A small helical binder has little plain grease to work with on this site. The target, a phage integrase SAM-like domain-containing protein from Aeromonas, presents helices and loops in which lysines, threonines and other polar residues surround a scattering of aliphatic and aromatic side chains. Covering such a surface means displacing water from polar groups, which then need new partners. The structures and binding changes described here all come from a computational model, and none has been measured.

The target sequence is MNKQTNKRTVQKQKTKHNTVRSVIVDEHSLASAIRQHLEIKKYQYAQTTYDISKRKAEQLIKWIGDKPLTSYRASDIELLVVRFCNKKYKGNTINQYLDILRQVFARAVSDGVIHTSPMDGIKKM

The starting design, a minibinder of 64 residues, is MSEEEQIEMLKDENSFDFYQAMVNLYIEALKKGQVERFIRLLKKYYDEEDVKEDVKAFKKELKK

In silico complex, binder last:
Amino acid sequence: MNKQTNKRTVQKQKTKHNTVRSVIVDEHSLASAIRQHLEIKKYQYAQTTYDISKRKAEQLIKWIGDKPLTSYRASDIELLVVRFCNKKYKGNTINQYLDILRQVFARAVSDGVIHTSPMDGIKKM
Amino acid sequence: MSEEEQIEMLKDENSFDFYQAMVNLYIEALKKGQVERFIRLLKKYYDEEDVKEDVKAFKKELKK
């Protein structure tokens, strides 16, 4: 008697466990976090300001790529800065792109996704 | 305060606050008939391709 009841219970438990987890994992990448940052900001700023900031954020994603938030180290950010310097970007321009990263990684620390920001050792230009 | 001093003060703003202030400064320069001077000043501190795209966005908003 208990064997038949246990078999049905186990089948239902296995089915329920498989449905929930996949949705959460997609929010752990840098590009996903940058786009979430933009969505939060669009209600706080004028449309023109949002449009400019979105263009810059999407360009940043093209430059830095997309990896899990936990995989970024200060050296990844330093390499990005070296690329900007090699292309003769002005320091003020570089700082505007770095600020996007500072805010995104700071949110990730606040949300408990990462323990420390890879931006902590990155100085302004 | 001069436009150069205003731009210098903006260097410490987060990127959204920075661009919001830039839109406002562009509008003020337009009212004074000094847009070309303002854009030239921006190009001293920021890369020309970024400034060109930003100016396109300013102009599009003002036509609405």
């Amino acid at each position: 008697m208990n064997k038949q009841t246990n078999k049905r219970t186990v089948q239902k438990q296995k089915t329920k466990h498989n449905t929930v987890r996949s949705v959460i994992v997609d929010e752990h990448s840098l590009a996903s976090a940058i786009r979430q940052h933009l969505e939060i900001k669009k209600y706080q700023y004028a449309q023109t300001t949002y449009d400019i900031s979105k263009r810059k954020a999407e360009q940043l994603i093209k430059w830095i790529g997309d990896k899990p938030l936990t995989s970024y180290r200060a050296s990844d950010i330093e390499l990005l800065v070296v690329r900007f310097c090699n292309k003769k970007y002005k320091g003020n321009t570089i700082n505007q792109y770095l600020d996007i990263l500072r805010q995104v990684f700071a949110r990730a620390v606040s949300d408990g996704v990462i323990h420390t920001s890879p931006m902590d050792g990155i100085k302004k230009m | 305060m001069s436009e150069e001093e205003q731009i210098e003060m903006l260097k410490d703003e987060n990127s959204f606050d920075f661009y919001q202030a830039m839109v406002n400064l562009y509008i003020e320069a337009l009212k004074k008939g000094q847009v070309e001077r303002f854009i030239r000043l921006l190009k001293k501190y920021y890369d020309e391709e970024d400034v060109k795209e930003d100016v396109k966005a300013f102009k599009k908003e003002l036509k609405k």

The binder's second helix sets F16, Y19 and Q20 against the target's stretch from L38 to K56. Its loop after the third helix, which holds Y46 and D47, meets the target's Y89 to T93, and its fourth helix runs past the target's T48, I52 and K56. Each mutant is made from the best design so far, the working design, and compared with it. Substitutions always refer to the binder.

The first mutant, K56E, leaves predicted binding about where it was. Neither lysine nor glutamate at this position in the fourth helix keeps a steady contact with the target, which probably explains why the charge can be reversed. Nearby, the binder's E53 picks up a salt bridge to target R55, but this brings no net benefit and the starting design stays.

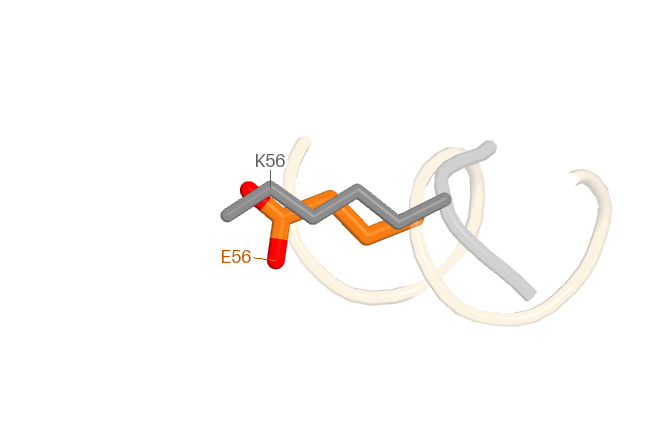
K56E, with no target residue near enough to draw; close-ups show the old side chain in gray, the new one in orange and target residues in blue. In every panel, a dashed line is a polar contact in that particular model; the text counts only contacts that most of the models share.

D54F, in the same helix, is predicted to diminish binding. The aspartate forms a salt bridge with the target's K56, and with phenylalanine in its place the model finds no reliable way to dock the binder. A likely reason is that the lysine loses a countercharge and is offered a bulky nonpolar ring instead.

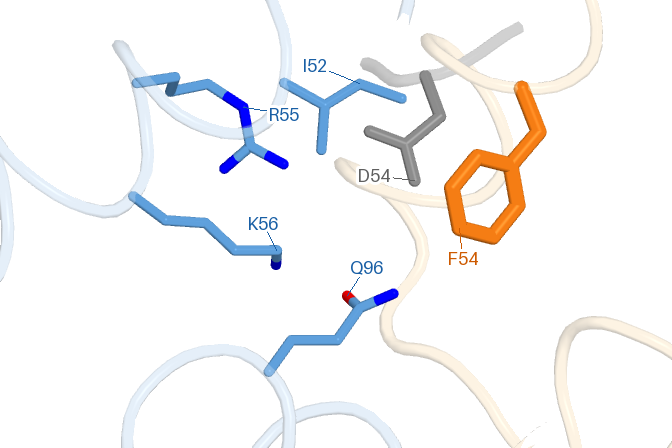
D54F with target residues I52, R55, K56 and Q96.

Next door, E53L makes no appreciable difference to the prediction and is not kept. The glutamate lies against target R55, whereas leucine only grazes it. Although an acid beside an arginine looks useful, this pairing seems to contribute little.

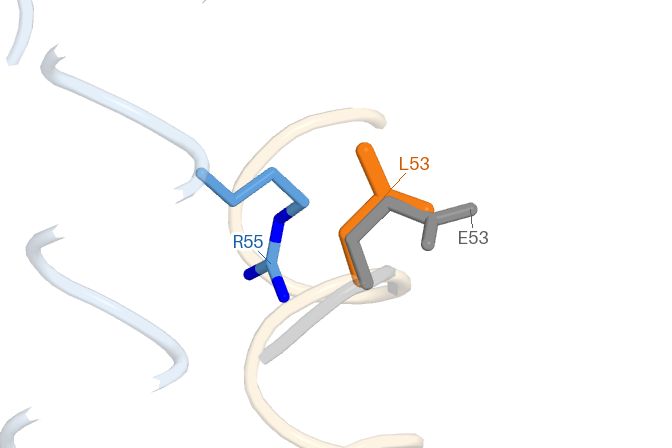
E53L beside target R55.

Y19R, in the second helix, gives a predicted gain. The tyrosine rests on the target's I52 and K56. Arginine keeps those contacts, also lies against S53, and hydrogen-bonds to S53 and Q96. Its aliphatic stem can do the packing while its guanidinium group reaches polar partners, a combination that appears to suit this mixed surface. The working design now carries R19.

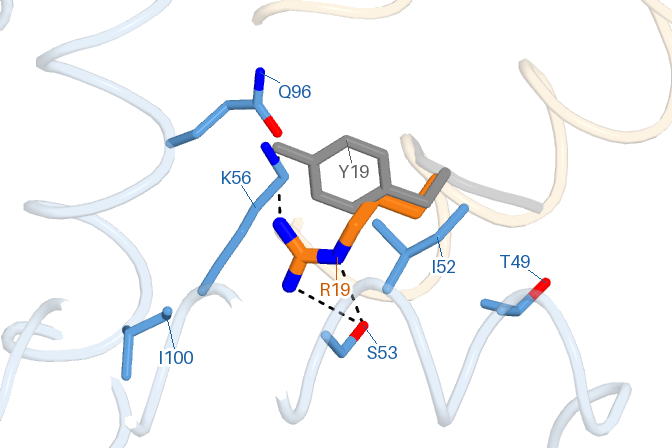
Y19R among target residues T49, I52, S53, K56, Q96 and I100.

With Y46I, the design is less likely to bind, by the model. This loop tyrosine lies across the target's N92 and Q96, while the shorter, branched isoleucine only brushes K90, N92 and T93. The binder also loses the salt bridge from D12 to target K124 and the backbone hydrogen bond from K44 to target K90. The broad ring may help seat the whole loop, and it stays.

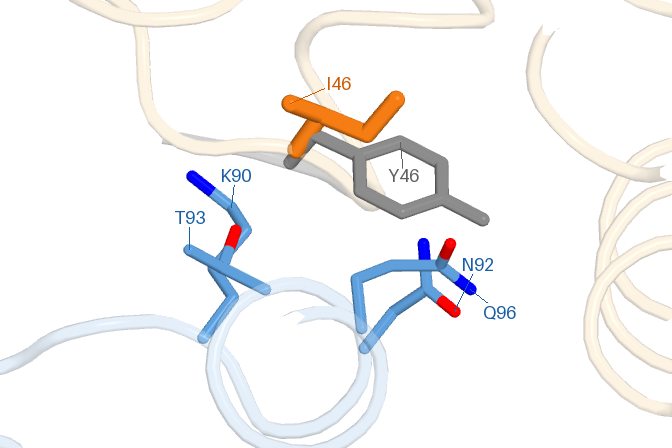
Y46I with target residues K90, N92, T93 and Q96.

E61D, near the end of the fourth helix, is predicted to boost binding. Glutamate touches and hydrogen-bonds to target T48. Aspartate keeps the touch but loses the bond in this model, and it sits close to the like charge of target D51. Meanwhile the binder's F58 gains contact with T48 and its A57 leaves target I52. The helix may settle a little differently, but the contacts do not clearly explain the gain. D61 joins R19 in the working design.

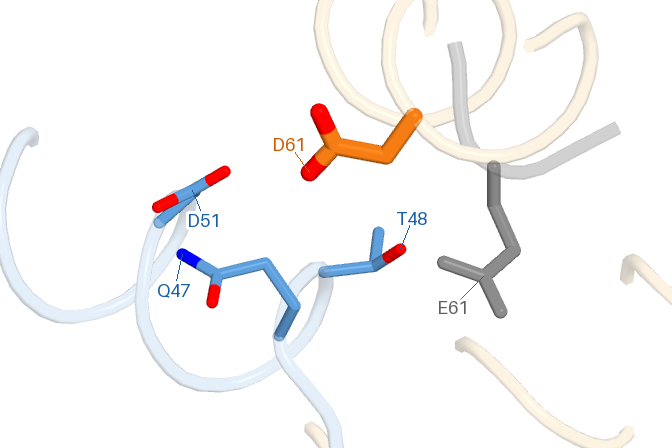
E61D near target residues Q47, T48 and D51.

For K11T, in the first helix, predicted binding is essentially unchanged. The lysine's backbone hydrogen bond to target K124 gives way to a contact between threonine and target N92. This looks like an even trade at the edge of the interface, and the lysine is retained.

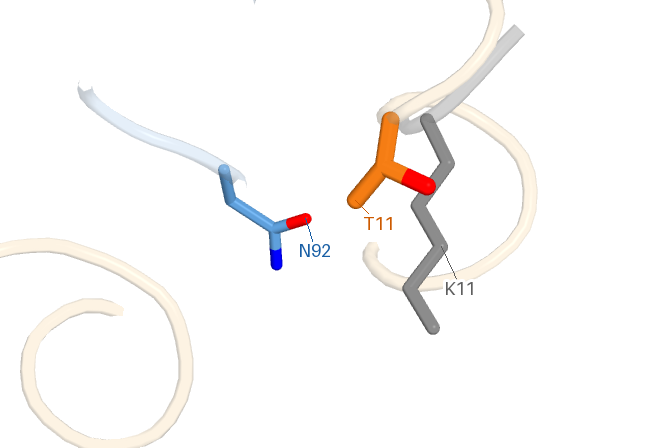
K11T beside target N92.

S15V brings a large predicted gain. Serine, early in the second helix, hydrogen-bonds to the target's D99 and Q103. Valine gives up those side-chain bonds, keeps the backbone bond to D99, and nestles against both D99 and Q96. Around it, the binder's N14 takes up a hydrogen bond to Q103, F16 reaches target H37, and the backbone of D12 bonds to target K124. The hydroxyl is apparently dispensable, and a small nonpolar group may fill the space better while its neighbours meet the polar needs. V15 is carried forward.

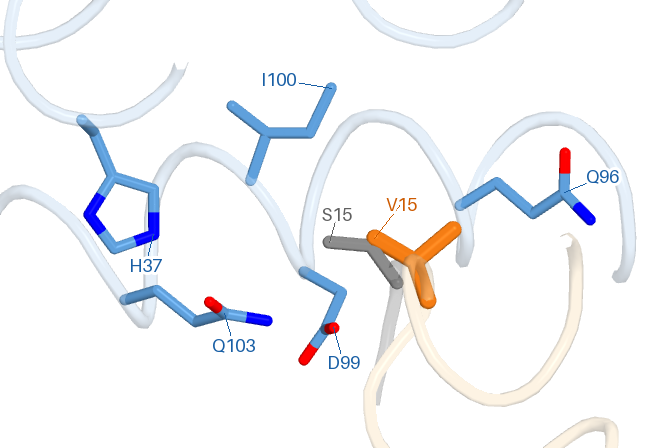
S15V among target residues H37, Q96, D99, I100 and Q103.

Along the same helix, D17S is predicted to diminish binding sharply. The aspartate hydrogen-bonds to the target's Y45 and lies against it, and the serine mutant has no dependable bound arrangement. Serine is shorter and uncharged, so it may be a poor replacement for a carboxylate as partner to the tyrosine hydroxyl.

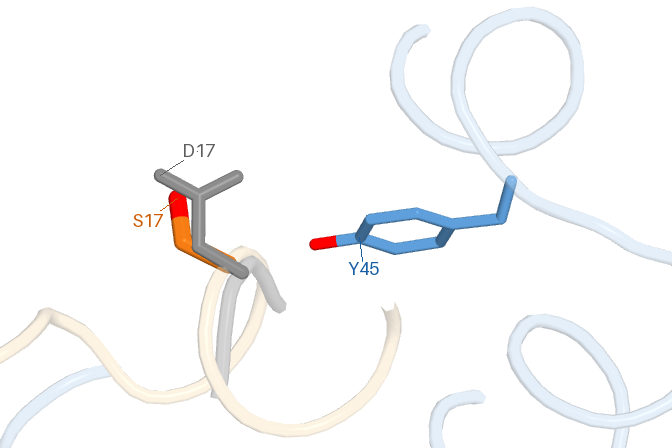
D17S beside target Y45.

Y46H produces a large predicted loss. Histidine hydrogen-bonds to target Q96 and, through its backbone, to K90, but it lacks the tyrosine's packing on N92 and Q96. Farther off, the binder's D12 lets go of target K124 and its N14 of Q103. Taken with the isoleucine mutant, this suggests that the position needs the coverage of a large ring, for which new hydrogen bonds do not compensate.

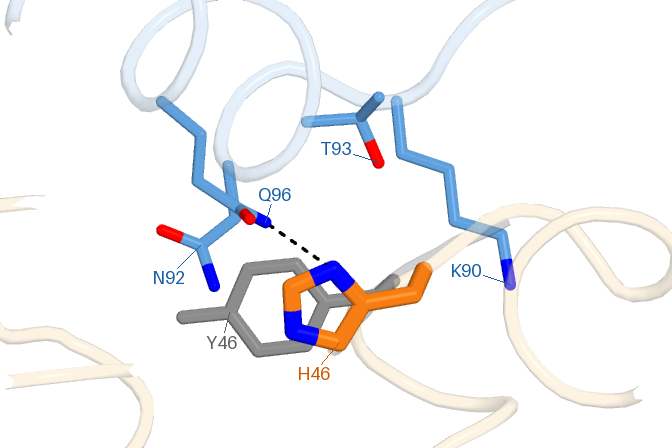
Y46H with target residues K90, N92, T93 and Q96.

The R19K mutant is far less likely to bind, by the model. In the working design the arginine touches and hydrogen-bonds to target S53. Lysine loses that attachment and lies on the target's I52 and K56, close to the latter's positive charge, while several contacts made by the binder's D12, N14 and F16 disappear. Since neither tyrosine nor lysine matches arginine, the advantage probably lies in the reach and hydrogen bonding of the guanidinium group, beyond simple charge or packing.

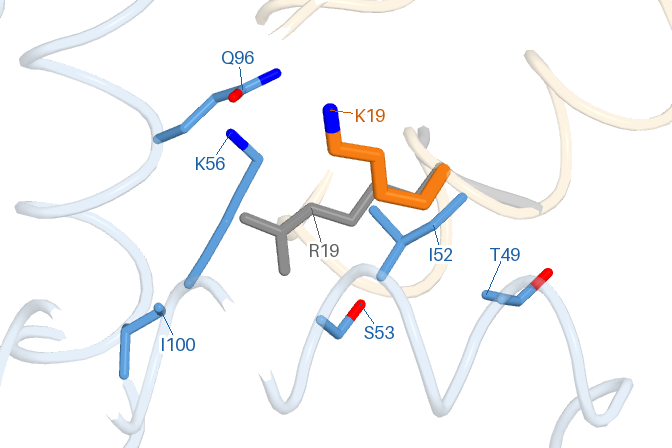
R19K among target residues T49, I52, S53, K56, Q96 and I100.

Y45S, at the end of the binder's third helix, also comes with a large predicted loss. Both tyrosine and serine make a backbone hydrogen bond to target N92, so the direct contact does not account for it. The binder's D12 loses its backbone bond to target K124 and N14 its bond to Q103, although K11 gains contacts. The ring might support the binder's own fold, but that is conjecture.

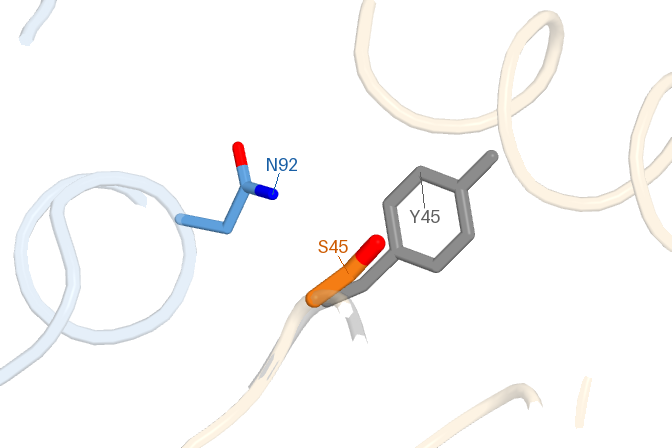
Y45S beside target N92.

Early in the fourth helix, E49L is predicted to diminish binding greatly. The glutamate makes only glancing contact with target Y89, yet with leucine the model cannot place the binder with confidence. So light a contact leaves the result unexplained. The acid could matter to the start of its helix, or to the charge balance with a lysine-rich target.

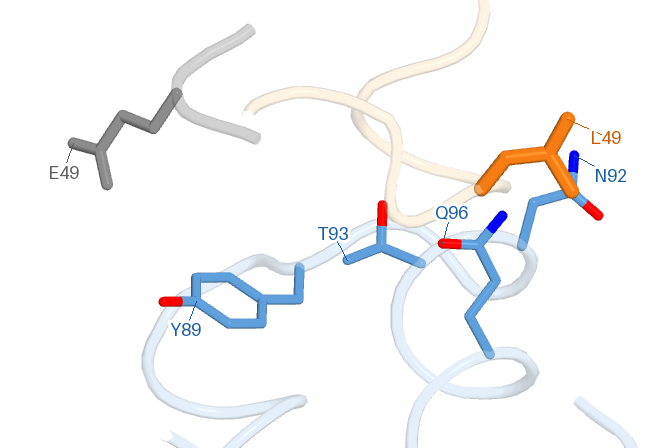
E49L laid onto the earlier design's pose, with target residues Y89, N92, T93 and Q96.

The double mutant D47G and E53D is much less likely to bind, by the model, and has no convincing docked position. The binder's D47 normally lies against the target's Y89 and K90, hydrogen-bonds to the backbone of K90, and holds T93 through both its side chain and its backbone. E53 only skims target R55. Replacing so well-connected a residue with flexible glycine is the more obvious suspect, but this mutant cannot separate the two substitutions.

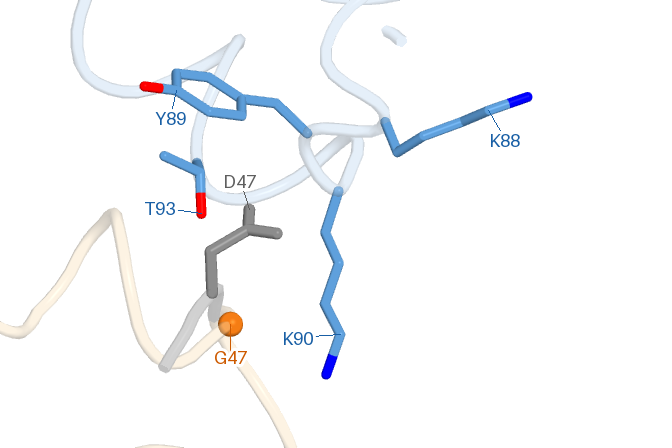
D47G laid onto the earlier design's pose, with target residues K88, Y89, K90 and T93.

L62G, just past the fourth helix, results in a large predicted loss. Leucine has only a faint contact with target T48 and glycine has no lasting one, a difference that seems too small to be the cause. Glycine may let the end of the helix fray beside the binder's F58 and D61, though the contacts do not establish this.

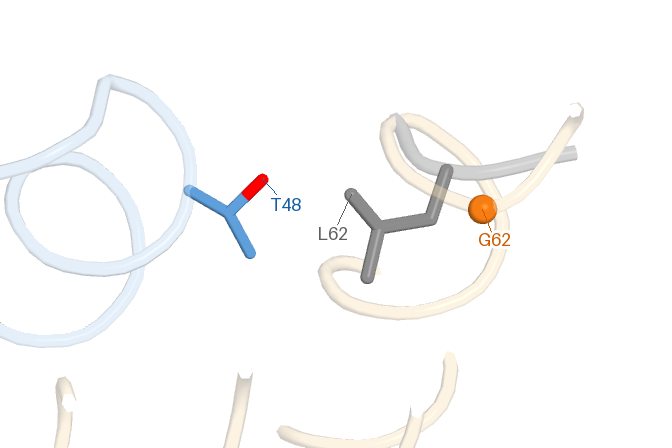
L62G beside target T48.

D47S on its own is predicted to diminish binding severely, again leaving no trustworthy model of the complex. Changing this position is therefore enough for a loss, without any change at 53. Serine can form hydrogen bonds, but it presumably lacks the reach and charge with which aspartate ties the target's K90 backbone and T93 together.

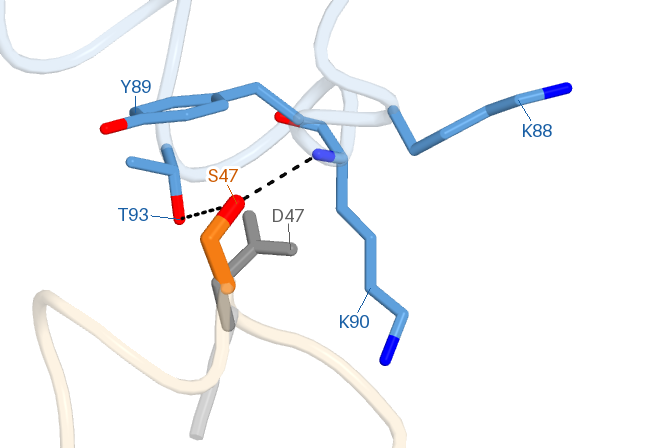
D47S with target residues K88, Y89, K90 and T93.

Together, F16Y and Q20D yield a predicted gain. The new tyrosine keeps the phenylalanine's contacts with the target's H37, K41, Y45, S53 and Q103, gives up L38, and adds a hydrogen bond to H37. Aspartate preserves the glutamine's packing on target Y45 and T49 and its hydrogen bonds to T49 and the A46 backbone, and adds a bond from its own backbone to T49. Between them, the binder's R19 now touches target T49 and I52 and regains its bond to Q96. The second helix seems better seated, although neither substitution can be credited alone. Both enter the working design.

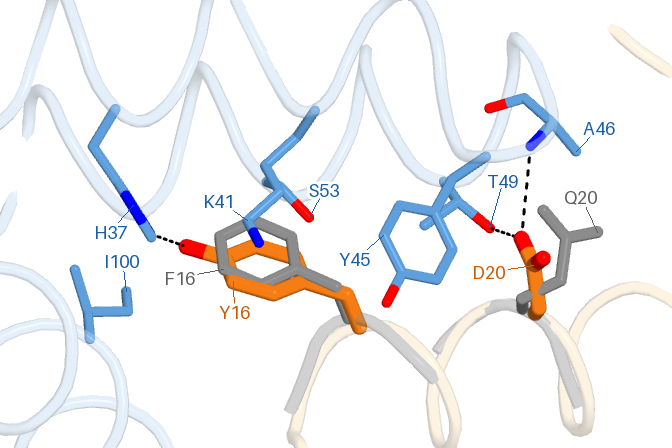
F16Y and Q20D among target residues H37, K41, Y45, A46, T49, S53 and I100.

F18Y, in the same helix, leads to a large predicted loss. Phenylalanine makes only marginal contact with target Q96, and the tyrosine mutant cannot be docked with any certainty. The target contacts offer no explanation. If the ring faces a tight or nonpolar space in the binder, an added hydroxyl could be hard to accommodate.

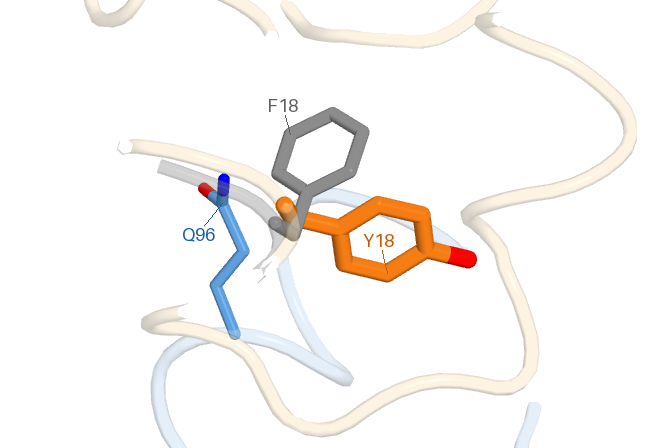
F18Y beside target Q96.

E53Q amounts to neither a predicted gain nor a loss. Glutamine sits more fully against target R55 than the glutamate does and adds a backbone hydrogen bond to it. As with leucine, removing the charge here seems to matter little, and the working design keeps E53.

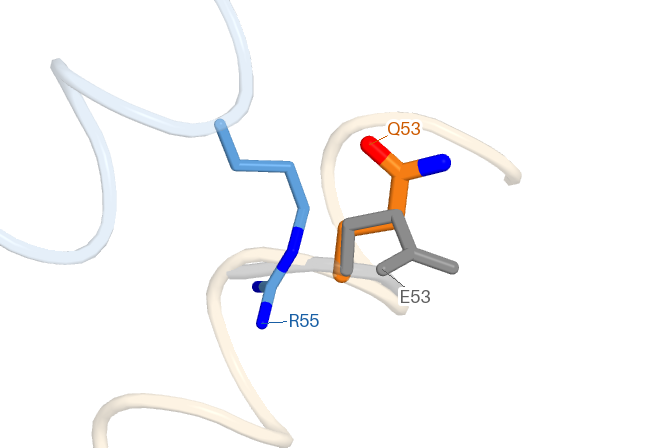
E53Q beside target R55.

The best design overall carries S15V, F16Y, Y19R, Q20D and E61D. By the model, it is far more likely to bind than the starting design, and its interface is predicted with confidence.

Its sequence is MSEEEQIEMLKDENVYDFRDAMVNLYIEALKKGQVERFIRLLKKYYDEEDVKEDVKAFKKDLKK

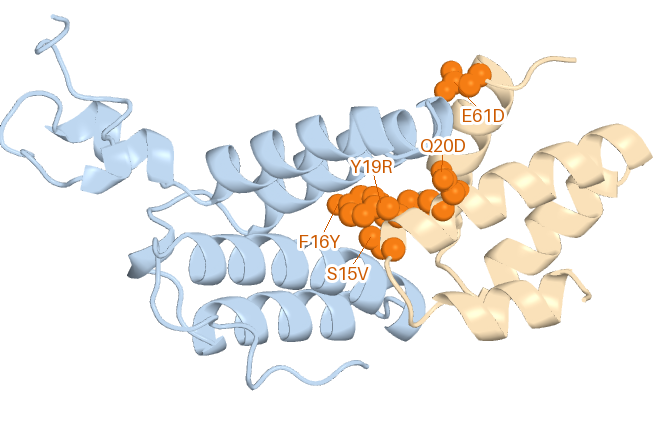
The final complex, with the target in pale blue, the binder in pale orange and the side chains that differ from the start as orange spheres.

For this target, the predictions favor a second helix that combines close packing with well-placed hydrogen bonds. That means a small nonpolar valine at binder position 15 against the target's Q96 and D99, aspartate at 17 for target Y45, and arginine at 19 reaching target S53 and Q96. Tyrosine at 16 and aspartate at 20 are favored as a pair, engaging the target's H37, A46 and T49. In the loop, the model prefers tyrosine at 46 across target N92 and Q96, and aspartate at 47 holding the K90 backbone and T93. The fourth helix does best with an acid at 54 facing target K56 and the shorter acid at 61 beside T48. The binder's D50 and F58 also contact this region, but neither is tested.

Binder positions 11, 53 and 56 tolerate the single substitutions tried, with no predicted benefit. The predictions argue against lysine at 19, smaller side chains at 46, and replacing the aspartates at 17, 47 and 54 with the uncharged residues sampled here. They also favor leaving the binder's F18, Y45, E49 and L62 alone, since a side chain with little or no contact with the target can still matter greatly to predicted binding.